# Side-chain edits in a minibinder against an Enterobacterales virion structural protein

The binder covers a surface formed mainly by β-strands on its target, a virion structural protein from Enterobacterales. Hydrophobic side chains form a patch there, beside a stretch rich in aspartate. The binder is a helical miniprotein of 70 residues. All structures and binding effects described here are computed, and none has been measured.

Target sequence: MSSAPFDINLVVERLRAIDPQPFSQVGTIVEYGKVTDLSGFAMPGAYVLMGPERGTPGNGSRAQVAEAVIGVAISVRNYGQGAEGLTHQVNPLISTVREHLIGWVPNKFCTTGIQWVKGDVLDYDAGTLVWMDVFMVNHVIGGMRCKK

Starting binder sequence: GEEELEELLEELANADPEEEEKIKQIYSKVMIKILAMSGKMKKYWKKLRKILKKKGVDIMELFFYYIANN

Backbone model:
């Protein structure tokens, strides 16, 4: 359990618990680049993606910190309102996600709360805008023993 | 400008898929140019999407590289 990759379902459940819920759909996308038409998805949407993990160099002990990268894709419908209108539509959603994730400690194996890294437009077409926010969390993996 | 973006997109389209580092660097330059452009984003996003899909590359890997380096 503690040696598995960071569990992004913890993030999904965090976002699903937002009240009032600003998203029509919250879920995961394993292969976002294979989604050929986002118009079939409920919007506004929030989709959690697992990014790469990287081990932090250790001293050879049984415990090691892993840095996990987490993507949150936020999709909004493009109704032709232009860039300013899309920004006004998506910014409150971005803010809500950041407010609920930054500093939140998902479980006892996380050494710090989630940190925001960077965000940018991932994709933009005639029907949708997708903003990708990127977060990081450090969690402990390795040999787990009952004694310390 | 726009001519530089068209040249980058053509360079990306012609890159060998096995040249992963080159593709990551070109993708990052394209992203910088696209996001700097007002009013013209839609057509260039479509061109980029088609190029990447045809190459079969992992768009998320390219995006995470772009984020890490910019």
């Amino acid at each position: 359990m503690s040696s598995a990759p960071f569990d992004i379902n913890l993030v999904v459940e965090r976002l699903r618990a937002i009240d009032p819920q600003p998203f029509s759909q919250v879920g995961t996308i394993v292969e976002y680049g294979k989604v050929t038409d986002l118009s079939g998805f409920a919007m506004p949407g929030a989709y959690v993606l697992m990014g790469p993990e990287r081990g932090t160099p250790g001293n050879g002990s049984r415990a090691q910190v892993a840095e996990a990268v987490i993507g949150v894709a936020i999709s909004v419908r493009n109704y032709g309102q232009g860039a300013e209108g899309l920004t006004h539509q998506v910014n409150p959603l971005i803010s809500t996600v950041r407010e609920h994730l930054i500093g939140w400690v998902p479980n006892k194996f996380c050494t710090t709360g989630i940190q925001w890294v960077k965000g940018d437009v991932l994709d933009y077409d005639a029907g949708t805008l997708v903003w990708m926010d990127v977060f990081m969390v450090n969690h402990v993996i390795g040999g787990m023993r009952c004694k310390k | 400008g726009e001519e530089e973006l068209e040249e980058l997109l053509e360079e990306l389209a012609n890159a060998d898929p096995e040249e992963e580092e080159k593709i990551k660097q070109i993708y990052s330059k394209v992203m910088i140019k696209i996001l700097a452009m007002s009013g013209k984003m839609k057509k260039y996003w479509k061109k980029l999407r088609k190029i990447l899909k045809k190459k079969g590359v992992d768009i998320m890997e390219l995006f995470f590289y772009y984020i890490a380096n910019n």

In the starting model, binder helix 4 lays Met60, Phe63, Phe64 and Ile67 across a patch that includes target Leu49, Val69, Leu122, Met132 and Val134, while its Tyr66 hydrogen bonds to target Asp120. On helix 3, Trp45 covers target Val121 through Tyr124, and Arg49 forms salt bridges with target Asp123 and Asp125.

Edits are always made to the binder. Each trial is compared with the baseline, the best design up to that point, and its edits are carried forward only where stated.

## Trial 1: Ile59→Gln

Ile59→Gln, on helix 4, is predicted to be tolerated, with no clear change. Isoleucine has no persistent target contact, whereas glutamine reaches target Leu122. The added contact brings no evident benefit.

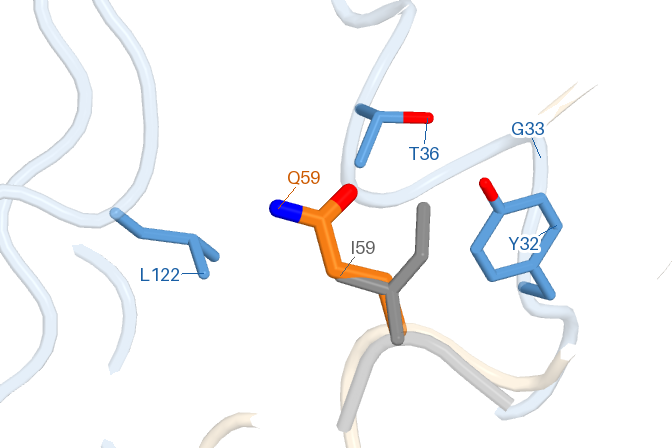
Ile59→Gln beside target Tyr32, Gly33, Thr36 and Leu122, with the old side chain gray, the new one orange and target residues blue. Throughout, dashed lines are the polar contacts of just the one model drawn; only those that persist from model to model count as bonds in the text.

## Trial 2: Met60→Ile

Met60→Ile gives a better predicted binder and becomes the baseline. This helix 4 position keeps target Leu49 and Met132 as partners and trades Leu122 for Tyr32. Elsewhere, binder Arg49, Lys53 and Phe64 gain packing against target Asp125, Thr36 and Met50, respectively. The shorter, less flexible isoleucine may help the helices settle onto the surface.

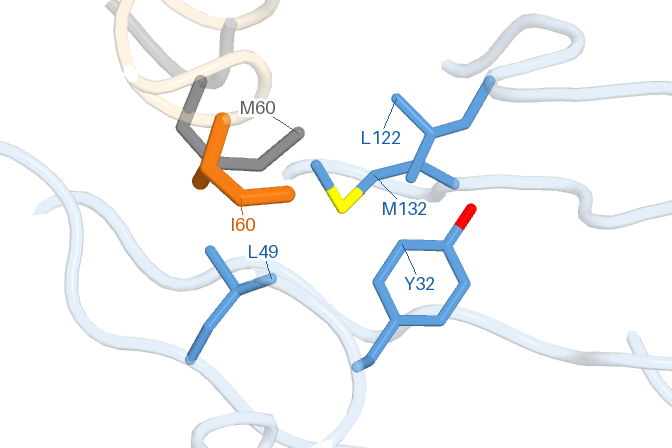
Met60→Ile with target Tyr32, Leu49, Leu122 and Met132.

## Trial 3: Arg49→Phe and Phe63→Ala

Together, Arg49→Phe and Phe63→Ala are predicted to be severely damaging. In the baseline, Arg49 pairs with target Asp123 and Asp125 and hydrogen bonds to the Tyr124 backbone, while Phe63 rests on target Asp120, Leu122 and Met132. The variant cannot be placed reliably, so its contacts are unknown. Losing the charge, the helix 4 ring or both could be responsible.

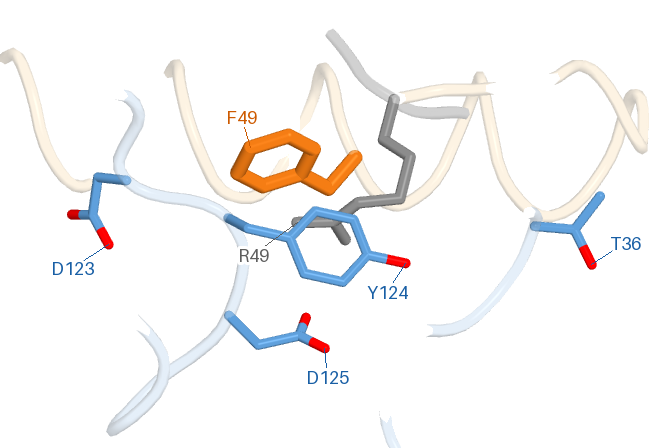
Arg49→Phe with target Thr36, Asp123, Tyr124 and Asp125.

## Trial 4: Phe63→Leu

Phe63→Leu alone makes a far poorer predicted binder, with no dependable bound model. Leucine is still hydrophobic, so the surface formed by target Asp120, Leu122 and Met132 appears to need something more specific, probably the reach and flat face of the phenyl ring.

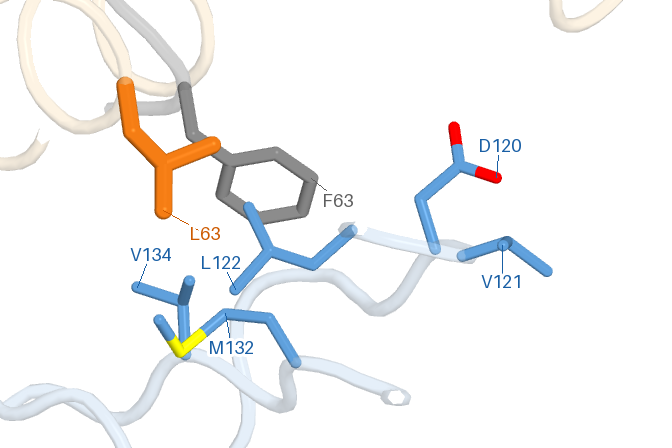
Phe63→Leu among target Asp120, Leu122 and Met132.

## Trial 5: Arg49→Glu and Phe63→Tyr

Combining Arg49→Glu with Phe63→Tyr is predicted to be highly damaging, and the binding geometry becomes uncertain. Glutamate would face the like charges of target Asp123 and Asp125, while tyrosine would bring a hydroxyl into a largely nonpolar site. These possible costs cannot be separated here.

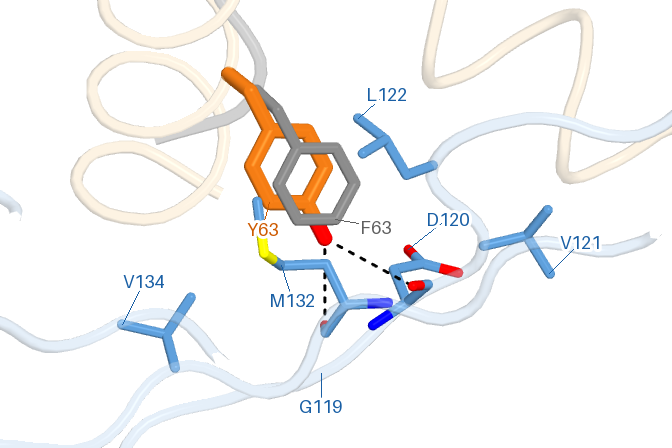
Phe63→Tyr near target Asp120, Leu122, Met132 and Val134.

## Trial 6: Arg49→Leu and Phe63→Tyr

The variant carrying Arg49→Leu and Phe63→Tyr is also a much poorer predicted binder, again without a reliable placement. Leucine gives up the salt bridges but adds no negative charge, so repulsion at position 49 cannot be the explanation for both Tyr63 variants.

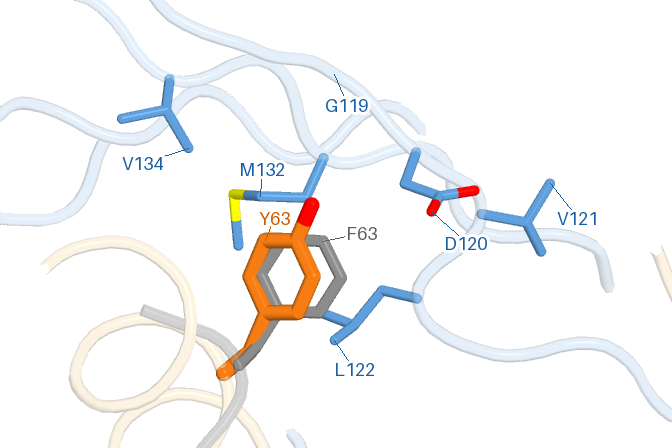
Phe63→Tyr with target Gly119 through Leu122, Met132 and Val134.

## Trial 7: Phe63→Met and Tyr66→Leu

Phe63→Met with Tyr66→Leu is predicted to be strongly damaging. Helix 4 loses two rings that lie against target Asp120, along with the hydroxyl that bonds to it. No trustworthy complex emerges, which suggests that these aliphatic replacements together cannot hold the helix in place.

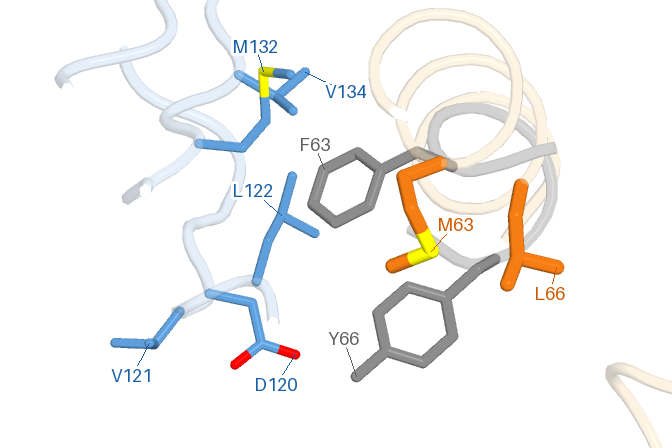
Phe63→Met and Tyr66→Leu beside target Asp120, Leu122 and Met132.

## Trial 8: Lys42→Leu and Phe63→Met

A far poorer predicted binder results from Lys42→Leu and Phe63→Met. Lys42, on helix 3, leans on target Tyr124 in the baseline, and the variant's contacts are unresolved. Loss of the Phe63 ring is a likely cause given trial 4, although Leu42 may contribute.

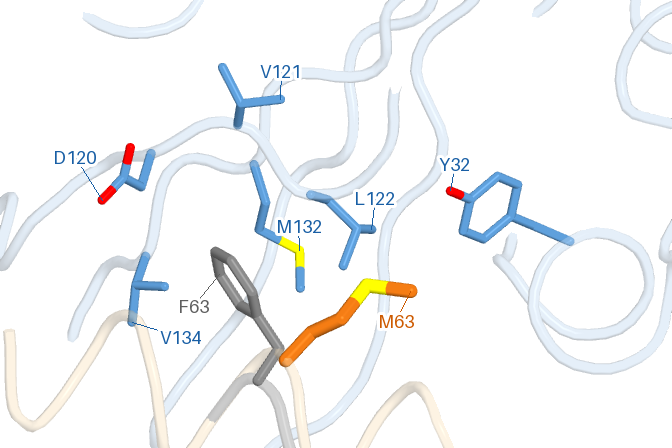
Phe63→Met, superimposed on the baseline pose, with target Tyr32, Asp120, Leu122 and Met132.

## Trial 9: Lys53→Arg and Tyr66→Met

Lys53→Arg and Tyr66→Met are jointly predicted to be very damaging, leaving no well-defined binding mode. Lys53, on helix 3, touches target Thr36, and arginine preserves its charge. Methionine cannot reproduce the Tyr66 hydrogen bond to target Asp120, which makes it the likelier cause, though neither edit is tested alone.

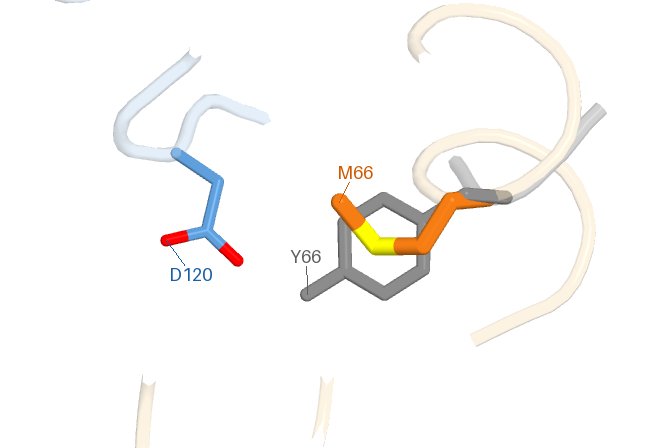
Tyr66→Met, overlaid on the baseline pose, with target Asp120.

## Trial 10: Arg49→Val and Phe63→Met

With Arg49→Val and Phe63→Met, the design is a much poorer predicted binder whose position on the target is uncertain. Valine cannot pair with the target aspartates, and flexible methionine may cover target Leu122 and Met132 less well than a ring. Met63 fares similarly with three different companion edits, which casts suspicion on it.

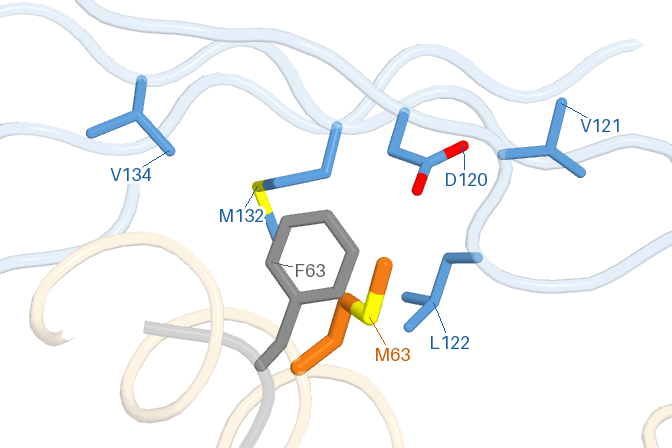
Phe63→Met against target Asp120, Leu122, Met132 and Val134.

## Trial 11: Leu35→Lys

Leu35→Lys, on helix 2, is predicted to be tolerated, without advantage. Contact with target Val121 gives way to a salt bridge with target Asp120. Meanwhile, binder Arg49 loses its bridge to target Asp125, and binder Phe64 parts from target Met50. The gain and losses may cancel.

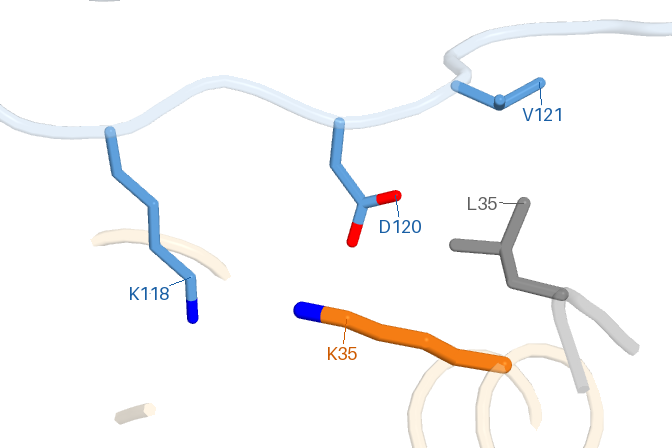
Leu35→Lys with target Lys118, Asp120 and Val121.

## Trial 12: Lys42→Ala and Trp45→Phe

The helix 3 pair Lys42→Ala and Trp45→Phe is predicted to be advantageous, and both edits are carried forward. Phenylalanine covers target Val121 through Tyr124, as tryptophan does, and alanine touches target Asp125 as well as Tyr124. Binder Arg49 loses its hydrogen bond to the target backbone and its packing on Asp125. Smaller side chains may fit this strand more comfortably, but the credit cannot be divided between them.

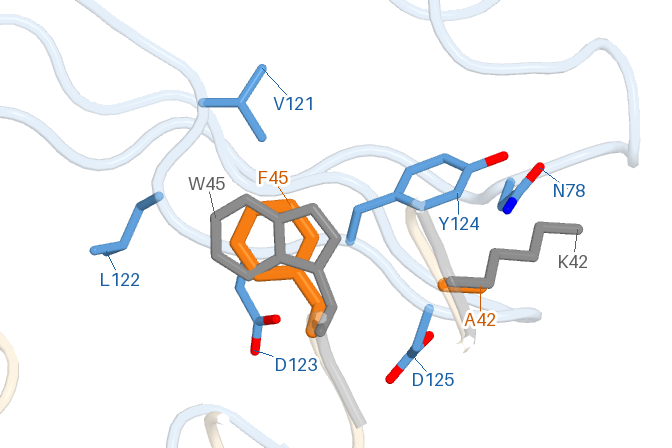
Trp45→Phe and Lys42→Ala with target Asn78 and Val121 through Asp125.

## Trial 13: Ala42→Val and Ala68→Leu

Ala42→Val and Ala68→Leu yield a better predicted binder, which becomes the baseline. Valine retains the contacts with target Tyr124 and Asp125. On helix 4, Leu68 reaches target Val69, where alanine has no lasting contact. Binder Leu35 also gains target Asp120, and binder Phe64 gains target Met132. Wider hydrophobic coverage is a plausible explanation, although the edits are not separated.

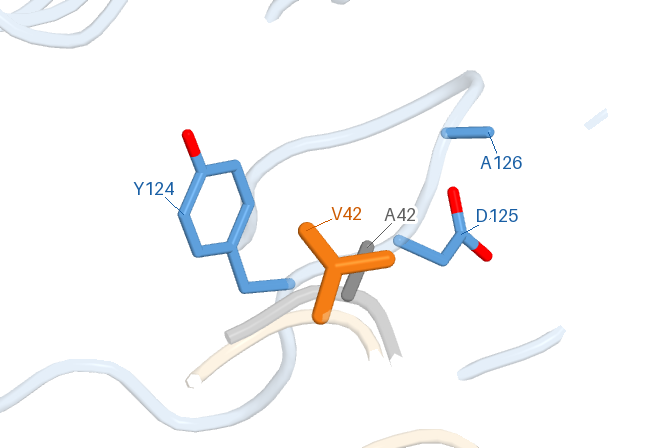
Ala42→Val beside target Tyr124, Asp125 and Ala126.

## Trial 14: Arg49→Asn

Arg49→Asn is predicted to be tolerated, leaving the design about level with the baseline. The remaining salt bridge to target Asp123 becomes a hydrogen bond, and asparagine also touches target Thr36. In this background, a neutral polar side chain appears sufficient.

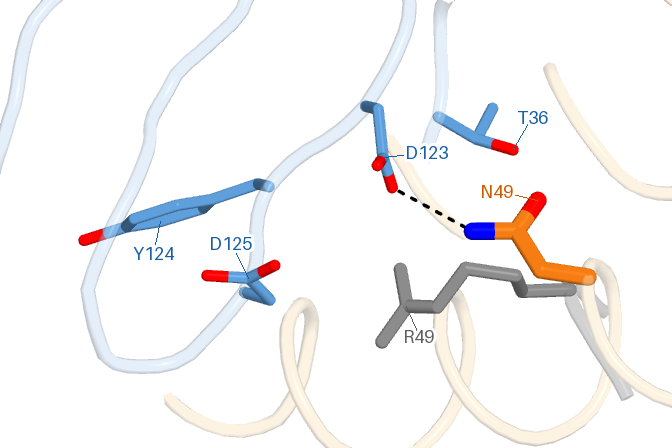
Arg49→Asn with target Thr36 and Asp123 through Asp125.

## Trial 15: Ser38→Pro and Val42→Ala

Ser38→Pro, combined with the reversion Val42→Ala, is predicted to be advantageous, and both enter the baseline. Ala42 keeps target Tyr124 but not Asp125, and binder Ile59 gains target Thr36. Loop residue 38 makes no sustained target contact in either form. The contacts do not readily explain the gain, though proline may stiffen the loop before helix 3.

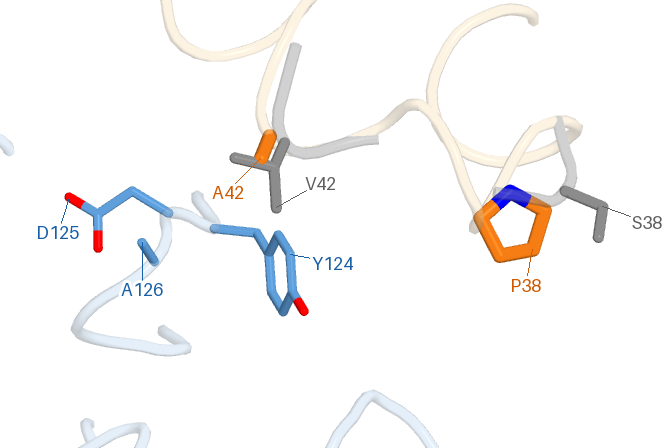
Val42→Ala and Ser38→Pro with target Tyr124, Asp125 and Ala126.

## Trial 16: Phe64→Tyr and Tyr66→Glu

Introducing Phe64→Tyr and Tyr66→Glu produces a far poorer predicted binder with no credible bound arrangement. In the baseline, Phe64 lies over target Met50 through Pro52, Val69 through Gly71, Met132 and Val134, where a hydroxyl may be hard to bury. Glutamate at position 66 would replace a hydrogen bond donor with a negative charge beside target Asp120. Either change could account for the loss.

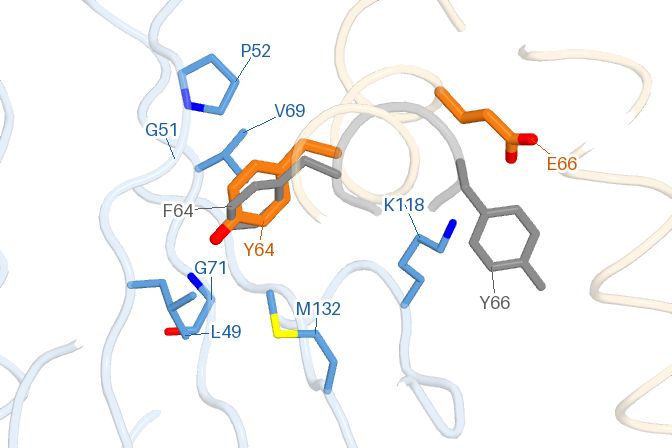
Phe64→Tyr and Tyr66→Glu with target Gly51, Pro52, Val69, Gly71, Lys118 and Met132.

## Trial 17: Phe63→Trp and Ile67→Asp

Phe63→Trp and Ile67→Asp are together predicted to be severely damaging. Tryptophan keeps the phenylalanine contacts, adding target Val134 and a hydrogen bond to the target Val121 backbone. Asp67 bonds to target Lys118 through a backbone group, but loses the isoleucine contacts with Gly119 and Val134 and sits near the like-charged Asp120. Binder Leu35, Phe45 and Ile59 also lose contacts, although Arg49 regains its bridge to target Asp125. Repulsion, lost nonpolar packing or the larger ring may outweigh the new interactions.

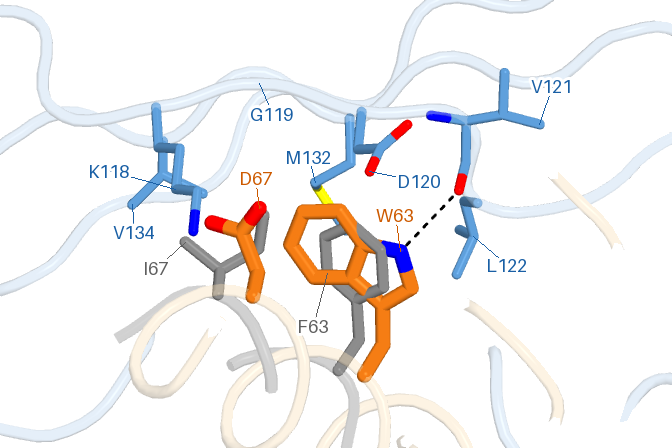
Phe63→Trp and Ile67→Asp with target Lys118 through Leu122, Met132 and Val134.

## Trial 18: Gln25→Glu

Gln25→Glu is predicted to be tolerated and essentially neutral. Neither side chain at this helix 2 position engages the target, consistent with that result. Elsewhere, contact with target Thr36 passes from binder Ile59 to Lys53.

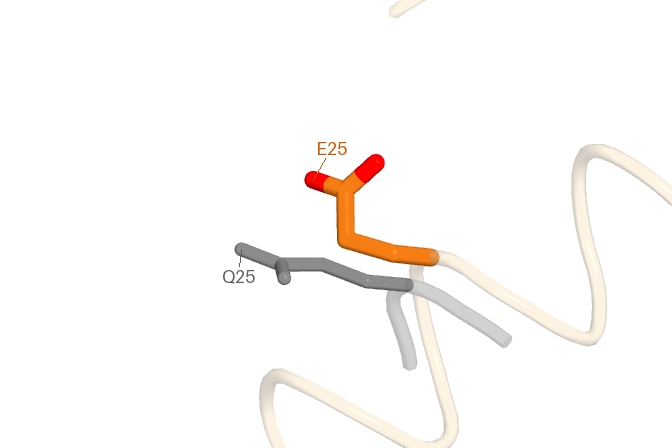
Gln25→Glu, with no target residue close enough to be drawn.

## The final design and what the target favors

The best design is that of trial 15, a far better predicted binder than the start, with a confidently modelled interface. It carries Ser38→Pro, Lys42→Ala, Trp45→Phe, Met60→Ile and Ala68→Leu.

Final binder sequence: GEEELEELLEELANADPEEEEKIKQIYSKVMIKILAMPGKMAKYFKKLRKILKKKGVDIIELFFYYILNN

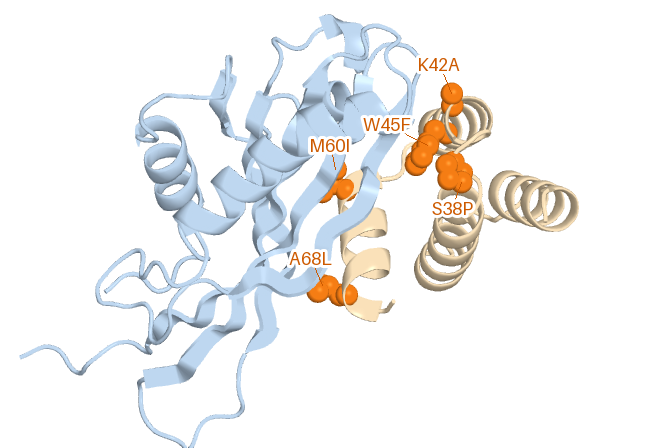
The final complex, with the target pale blue, the binder pale orange and side chains that differ from the start as orange spheres.

The predictions favor a closely fitted hydrophobic face on binder helix 4. The clearest preferences, each supported by a single edit, are phenylalanine at 63, over target Leu122 and Met132, and isoleucine at 60, beside target Tyr32 and Leu49. Binder Phe64, Ile67 and Leu68 extend this face across target Val69 and Val134, and Tyr66 supplies a hydrogen bond to target Asp120. Support for these four comes only from paired edits.

On helix 3, the predictions favor Phe45 along the target strand together with a small residue at 42, against target Tyr124. Position 49 accepts arginine or asparagine as a polar partner for target Asp123. Proline is compatible with the loop at 38, while the edits tried at 25, 35 and 59 make little difference.

The predictions argue most strongly against replacing binder Phe63, since every variant lacking it fares far worse. Paired edits also caution against removing Tyr66, adding a hydroxyl at 64, or placing an acidic side chain at 66 or 67, near target Asp120.